Q: The target is the bacterial UPF0235 protein A2W34_04650, or possibly one domain of it: MGRLRLHVTPGAREEGIAGWRGESLRLKVRERPQKGRANEAVIRLLARRLGIPRASIGIVHGAGSRDKLVEVEGFSDEELRSGLGPAAH

The starting binder is a nanobody: QVQLQESGGGLVQAGGSLRLSCAASGSISRIYVVGWYRQAPGKQRELLASIFESGLIKYADSVKDRFTISRDNAKNTVYLQINSLKPEDTAVYYCNSNIKAPGEPEGSYWGQGTQVTVSS

A model of the two together, with the target as the first chain:
């Protein structure tokens, strides 16, 4: 199970992955942080980008914080870096 | 708009091979991932192989020695070569992709599927 550190900007104008900054992946979601809405959007975005079910992704730390740690079934840390990184040129 | 179309299925004898194609059409900025799935009657759809924009490739353990995923970026087409086919491989094969179209949020798209039937 791979681990992924995130920095999440909730309430953004557009949803997306903004790239890596060090060991942390920057994400933007349109949803506001209340009632777990931003967390649901984070999981949805990652699931689409990795081509896996939402159930394969869990927030294990920082559910109420912009800085989160998630675990992803079926991926190593290196595979997460590659699968969520920029396109090979 | 964006559409995925599978092709290449058919009837084949056990031990045979087929090459499946998943062609993406429409206005496309980026394709983040393409996955091949299959679904036999009465069973859940299962992921077989994925190819990522970065070139990362992942396979399900059940097929990794017999199936090969590849892509032709000039044609926006992903292929699944399926070799040493067994009757147990009989299913509808689908592709799914996460695609960014110009002026739209990224989305998940499914093709309509192509039937593969393996006779003994």
């Amino acid at each position: 199970m791979g681990r992924l550190r995130l920095h999440v900007t909730p309430g953004a104008r557009e949803e997306g992955i903004a790239g890596w900054r060090g060991e942390s992946l920057r994400l933007k979601v349109r949803e506001r942080p209340q009632k777990g809405r931003a967390n649901e959007a984070v999981i949805r975005l990652l699931a689409r980008r990795l081509g896996i079910p939402r159930a394969s992704i869990g927030i294990v730390h920082g559910a109420g914080s912009r800085d989160k740690l998630v675990e992803v079934e079926g991926f190593s840390d290196e595979e997460l870096r590659s699968g969520l990184g920029p396109a090979a040129h | 708009q964006v559409q995925l179309q599978e092709s290449g299925g058919g009837l084949v004898q056990a031990g045979g091979s087929l090459r499946l194609s998943c062609a993406a059409s429409g206005s496309i900025s980026r394709i983040y991932v393409v996955g091949w799935y299959r679904q036999a009657p009465g069973k859940q759809r299962e992921l077989l192989a994925s190819i990522f924009e970065s070139g990362l490739i992942k396979y399900a353990d059940s097929v990794k020695d017999r199936f090969t995923i590849s892509r032709d970026n000039a044609k926006n087409t992903v292929y699944l070569q399926i070799n040493s086919l067994k009757p147990e491989d009989t299913a509808v094969y689908y592709c799914n992709s996460n695609i960014k179209a110009p002026g739209e949020p990224e989305g998940s798209y499914w093709g309509q599927g192509t039937q593969v039937t393996v006779s003994s």

Where do they meet?

A: The nanobody's CDR1, CDR3 and framework Tyr37 meet the target's helical Arg48 and Arg49 and nearby Gly51. CDR2 covers target Leu50, Phe75 and a second helix bearing Glu79, Ser82 and Gly83. Numbering is sequential along each chain, not an antibody scheme. All structures and outcomes here are computed, so real binding may differ.

Q: What does F52M+N98Q do? Phe52 in CDR2 rests on target Leu50, Phe75 and Gly83, while Asn98 in CDR3 hydrogen-bonds to target Arg48's backbone.

A: It gives a predicted loss. Met52 keeps the same neighbours, but the longer Gln98 drops the backbone bond, and binder Tyr32, Tyr37 and Ser54 each lose a hydrogen bond, suggesting a poorer fit. The start remains the incumbent, the best design so far.

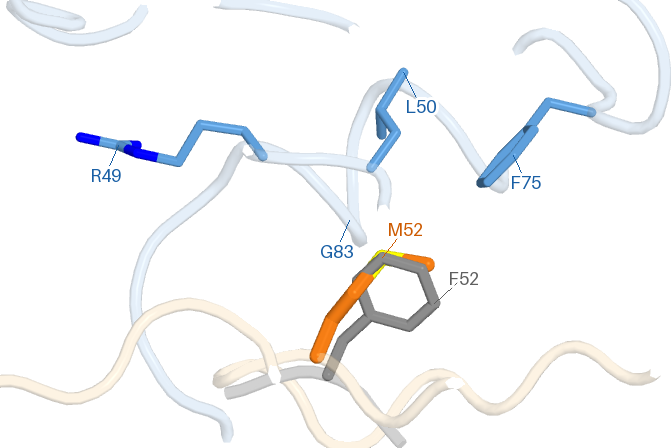
F52M beside target Arg49, Leu50, Phe75 and Gly83, with the old side chain gray, the new one orange and the target blue. In every panel, a dashed line is a polar contact in that particular model; the text counts only contacts that most of the models share.

Q: And L56N+N98D? Leu56 in CDR2 touches target Glu79 and Ser82; Asn98 holds target Arg48.

A: The prediction is essentially unchanged, so the incumbent stays. The pose differs, however: Asn56 has no lasting contact, and Asp98 forms a salt bridge and backbone hydrogen bond with target Arg54.

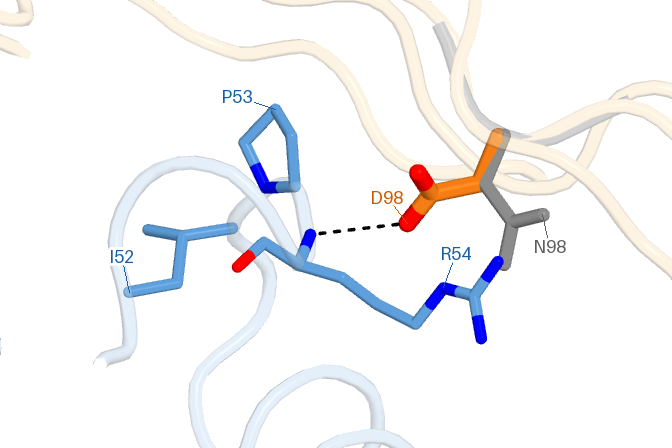
N98D near target Ile52, Pro53 and Arg54, with the old binder laid onto the new pose.

Q: What about F52W+L56M, changing the ring on target Leu50, Phe75 and Gly83 and the leucine on target Glu79 and Ser82?

A: A predicted gain makes this the incumbent. Both residues keep their partners, and Trp52 adds a hydrogen bond to target Arg49's backbone. Its indole offers a donor that phenylalanine lacks, a plausible reason, though Met56 may contribute.

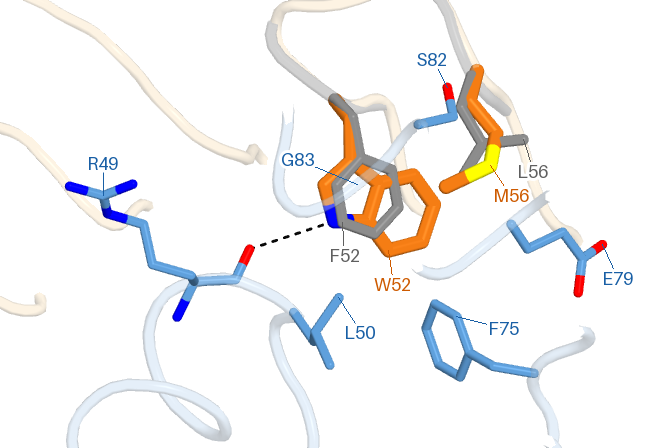
F52W+L56M with target Arg49, Leu50, Phe75, Glu79, Ser82 and Gly83.

Q: Tyr32 in CDR1 lies against target Arg49 and hydrogen-bonds to it; Ser54 in CDR2 bonds twice to target Ser82. How does Y32F+S54N fare?

A: The predicted loss is large. Phe32 still touches Arg49 but has no hydroxyl to bond with, and Asn54 misses Ser82's backbone. Either missing bond could matter.

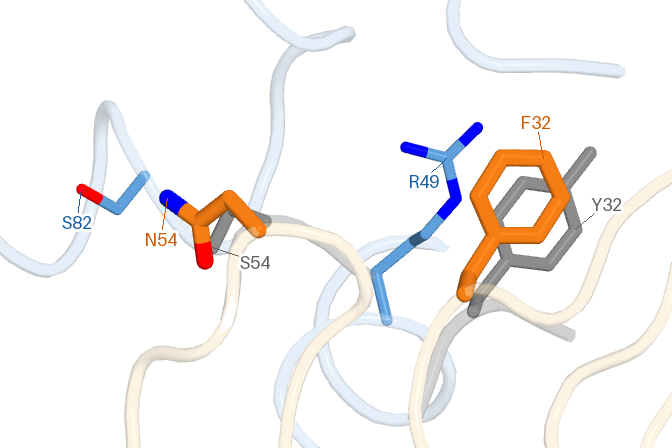
Y32F+S54N with target Arg49 and Ser82.

Q: Does Y32R+S54A, at those same contacts with target Arg49 and Ser82, behave differently?

A: It too brings a large predicted loss, with no reliable placement. Arg32 might repel Arg49, and alanine has no hydroxyl for Ser82.

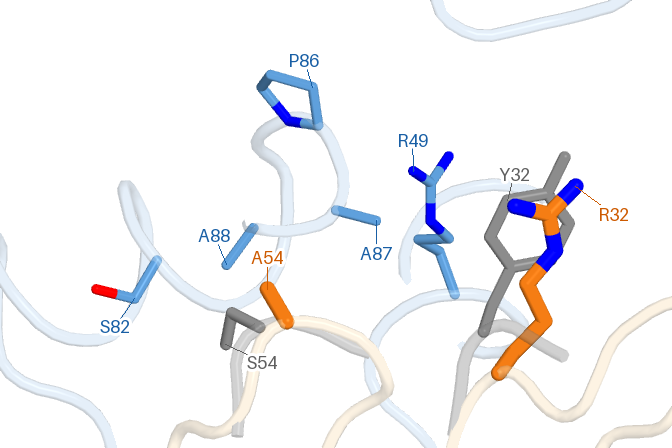
Y32R+S54A near target Arg49, Ser82 and Pro86.

Q: What of S54Y+G107F? Ser54 bonds to target Ser82, and Gly107 in CDR3 only grazes target Arg48.

A: The result is a large predicted loss. Tyr54 trades its bonds for contact with target Gly85 and Pro86, while Phe107 finds no stable partner. Tyrosine probably holds its hydroxyl too far out to replace serine's.

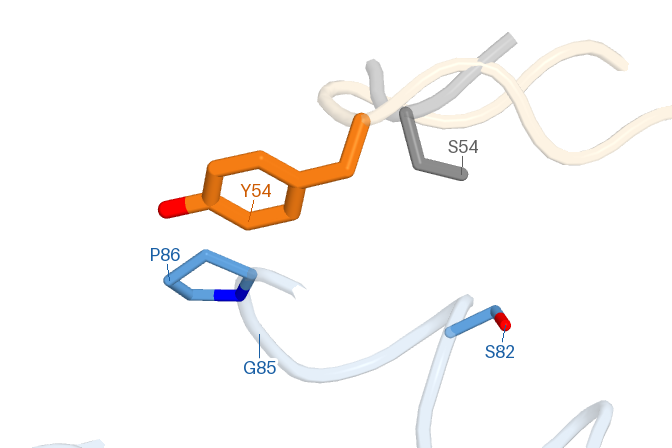
S54Y with target Ser82, Gly85 and Pro86.

Q: And R30Y+S54L, where Arg30 in CDR1 brushes target Pro86 and Ser54 holds target Ser82?

A: That is a predicted loss. Tyr30 hydrogen-bonds to target His89 and Leu54 touches Pro86, but these apparently fail to replace the bonds to Ser82.

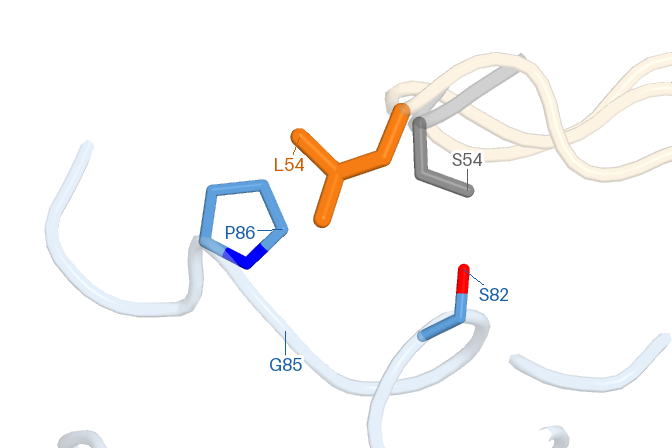
S54L with target Ser82, Gly85 and Pro86.

Q: Ile57 in CDR2 has no persistent contact, and Ser108 in CDR3 scarcely reaches target Arg48. What follows from I57T+S108I?

A: A predicted gain follows, and both edits enter the incumbent. Thr57 still has no steady partner, but Ile108 lies against Arg48, plausibly covering the nonpolar part of its side chain. Binder Glu106 also settles against Arg48, and Trp52 adds a bond to target Leu50's backbone. Neither edit's share is isolated.

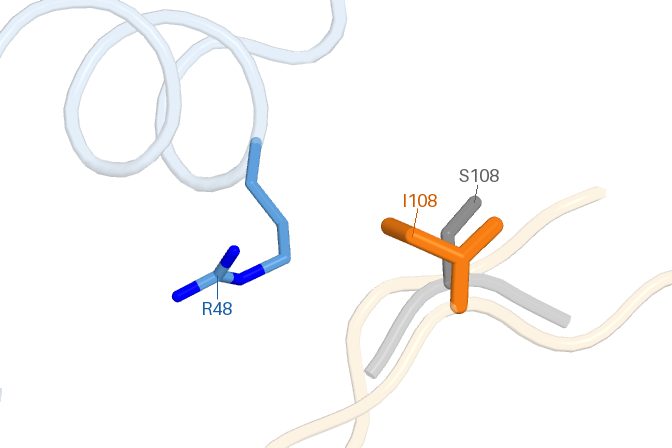
S108I with target Arg48.

Q: How about N98D+E106R? Asn98 bonds to target Arg48's backbone, and Glu106 in CDR3 forms salt bridges with target Arg48 and Arg49.

A: The variant suffers a large predicted loss and cannot be placed with confidence. Putting a positive charge beside two arginines is a likely cause.

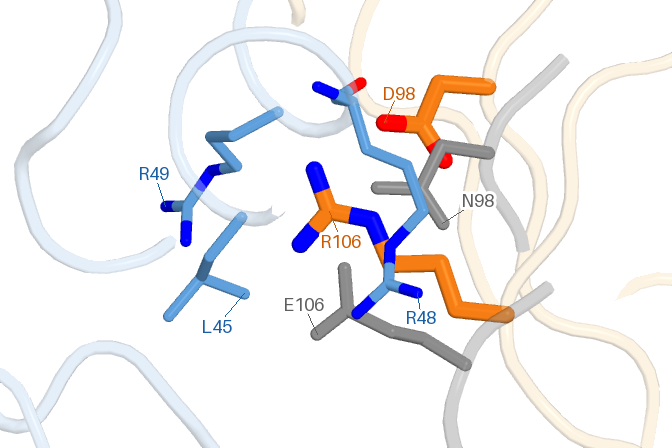
N98D+E106R near target Leu45, Arg48 and Arg49.

Q: And E106W+I108L, replacing that bridging glutamate and the isoleucine against target Arg48?

A: Again the predicted loss is large and the pose uncertain. Tryptophan cannot form salt bridges, which may matter more than leucine's different branching.

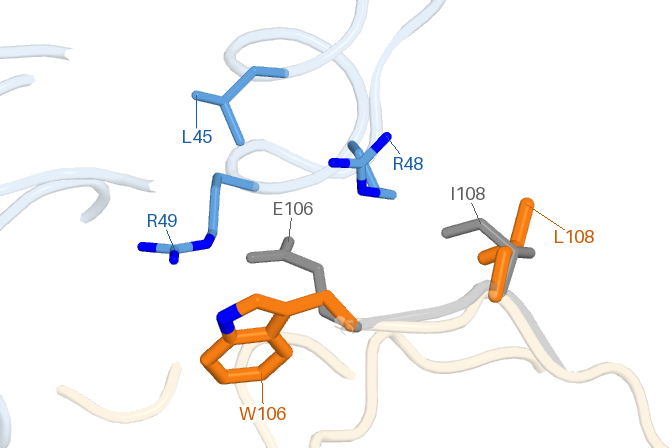
E106W+I108L near target Leu45, Arg48 and Arg49, laid onto the earlier design's pose.

Q: What does S54T+N98D do to the binder's hydrogen bonds with target Ser82 and Arg48?

A: It produces a large predicted loss. The pose changes, Thr54 has no lasting contact, and Asp98 again pairs with target Arg54. That recurrence suggests the aspartate draws the nanobody out of position.

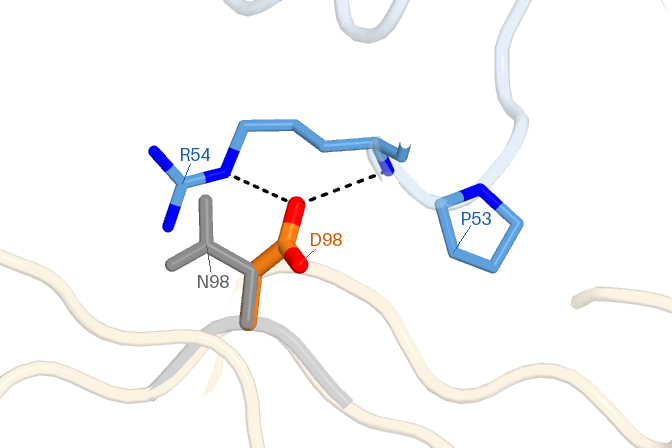
N98D near target Pro53 and Arg54, with the old binder laid onto the new pose.

Q: Lys58 in CDR2 bonds to target Gly74's backbone, touches Phe75 and forms a salt bridge with Glu79. With Tyr32 on target Arg49, what happens in Y32A+K58T?

A: There is a large predicted loss. In an altered pose, Ala32 touches target Glu73 and Thr58 holds nothing steadily. Both replacements are probably too short for the original partners.

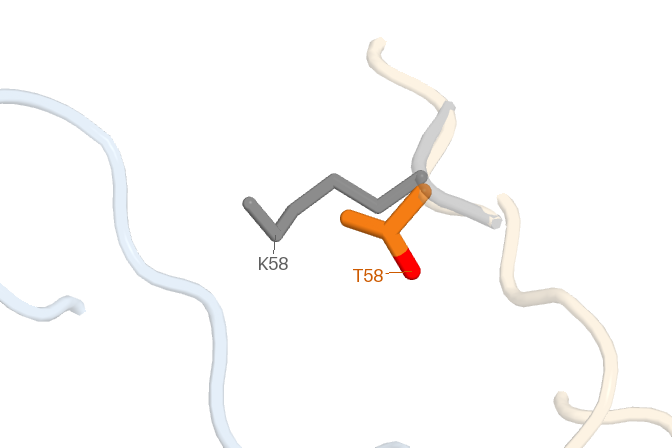
K58T, with the old binder laid onto the new pose and no target residue close enough to draw.

Q: And M56F+E106D? Met56 touches target Glu79 and Ser82, while Glu106 bridges target Arg48 and Arg49.

A: This variant earns a predicted gain and becomes the incumbent. Phe56 extends its contact to target Gly83, where a flat ring may suit the exposed backbone. Asp106 keeps both salt bridges, despite lying near the like charge of target Glu15. Binder Glu53 gains a backbone bond to target Ala88, Asn98 bonds to Arg49, and Ser54 touches Gly85, while Tyr32, Trp52 and Ser54 each give up a hydrogen bond. The benefit may come from this overall resettling.

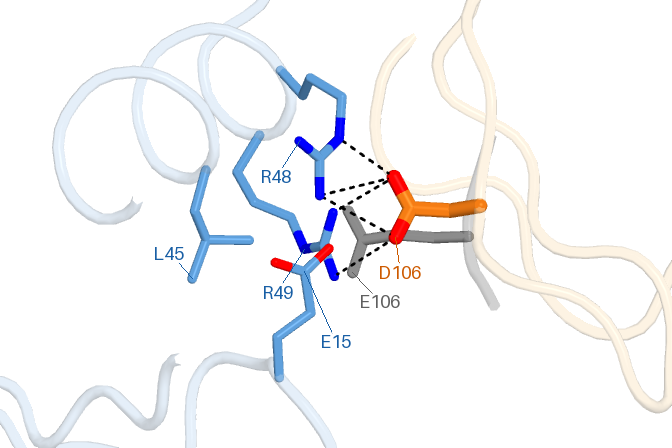
E106D with target Glu15, Leu45, Arg48 and Arg49.

Q: What about Y32D+W52Y? Tyr32 now simply leans on target Arg49; Trp52 bonds to that residue's backbone and covers target Leu50, Phe75 and Gly83.

A: A large predicted loss results. Tyr52 keeps the packing and bonds to Leu50's backbone instead. Asp32 gains a salt bridge with Arg49, but binder Asp106 loses both of its own and Asn98 its Arg49 bond. The two aspartates may be competing.

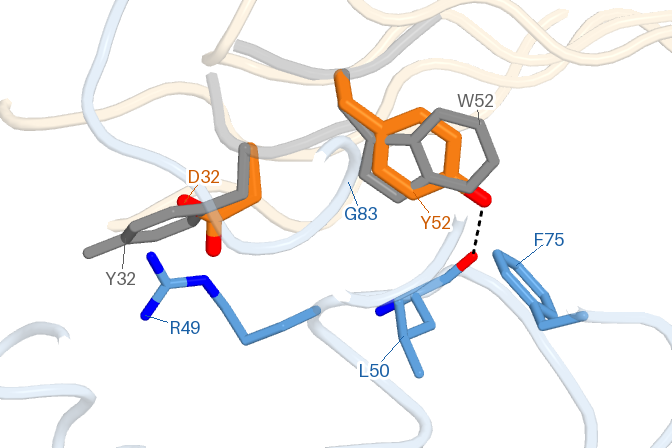
Y32D+W52Y with target Arg49, Leu50, Phe75 and Gly83.

Q: How does K58H+I108D fare, given Lys58's hold on target Gly74, Phe75 and Glu79, and Ile108's on target Arg48?

A: It shows a large predicted loss, without a dependable pose. Histidine is shorter than lysine and mostly neutral, so probably serves Glu79 poorly, and aspartate removes nonpolar surface beside Arg48.

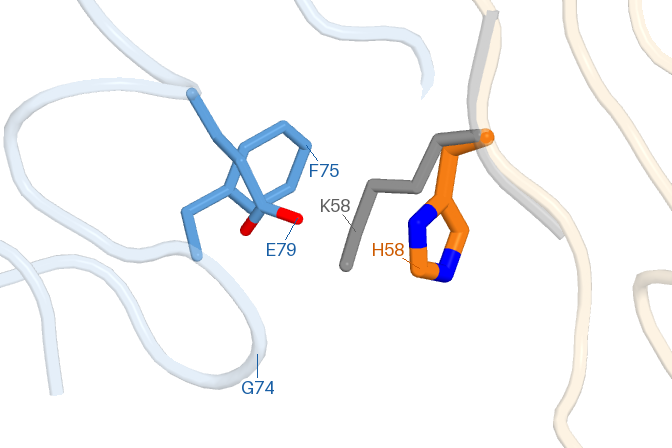
K58H near target Gly74, Phe75 and Glu79, laid onto the earlier design's pose.

Q: And Y32H+S54Y? Tyr32 leans on target Arg49, while Ser54 bonds to target Ser82's backbone and touches Gly85.

A: The predicted loss is large here too. His32 still touches Arg49, but Tyr54 swaps the bond for contact with target Gly85 and Pro86. Binder Glu53 lets go of target Ala87 and Ala88, and Asn98 loses its Arg49 bond. The bulky tyrosine may push the target's tail aside.

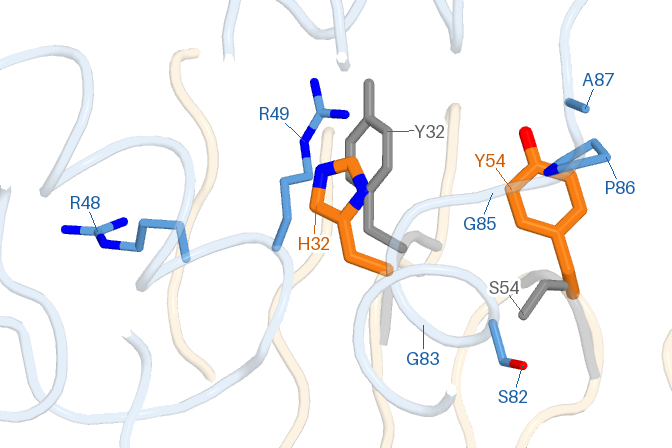
Y32H+S54Y near target Arg49, Ser82, Gly85, Pro86 and Ala87.

Q: What does Y32W+F56H do, changing the rings on target Arg49 and on target Glu79, Ser82 and Gly83?

A: It leads to a large predicted loss. No trustworthy pose emerges, so there are no contacts to explain it.

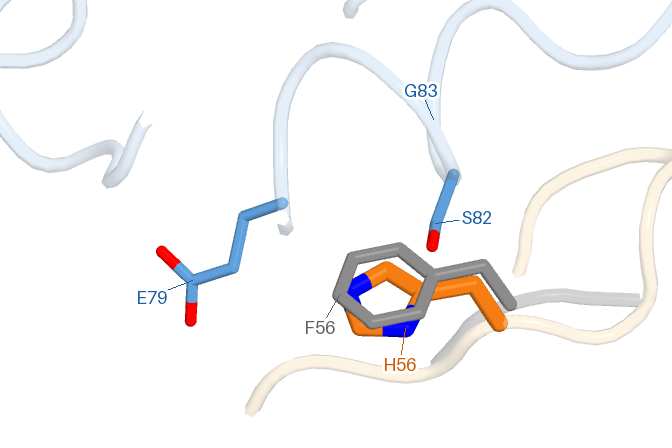
F56H near target Glu79, Ser82 and Gly83.

Q: Which design is best overall?

A: The incumbent carrying F52W+L56F+I57T+E106D+S108I, a large predicted gain over the start with a confidently modelled interface: QVQLQESGGGLVQAGGSLRLSCAASGSISRIYVVGWYRQAPGKQRELLASIWESGFTKYADSVKDRFTISRDNAKNTVYLQINSLKPEDTAVYYCNSNIKAPGEPDGIYWGQGTQVTVSS

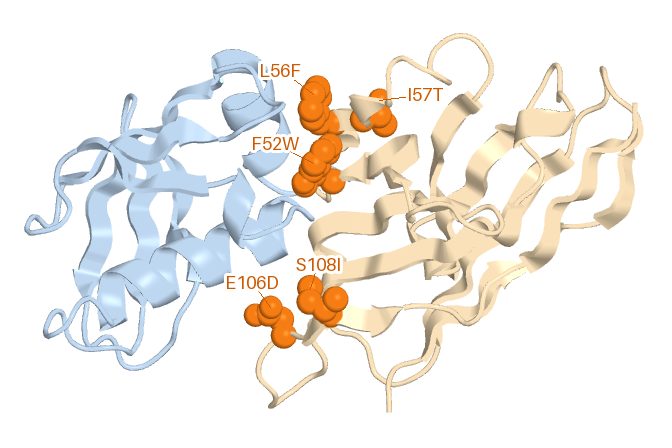
The final complex, target pale blue and binder pale orange, with side chains that differ from the start as orange spheres.

Q: What does this target want from a binder?

A: The predictions favor meeting target Arg48 and Arg49 with an acid at binder position 106, a neutral Asn98, a nonpolar Ile108 and Tyr32. In CDR2 they favor Trp52 over target Leu50 and Phe75, a small Ser54 bonding to Ser82, a hydrophobic Phe56 over Gly83, and a long, positive Lys58 reaching Glu79.

They disfavor removing or reversing the charge at 106, shortening Lys58, and an aspartate at 98, which accompanied shifted or uncertain poses. Every variant replacing Tyr32 or Ser54 is a predicted loss. Since all edits came in pairs, these preferences remain inferences.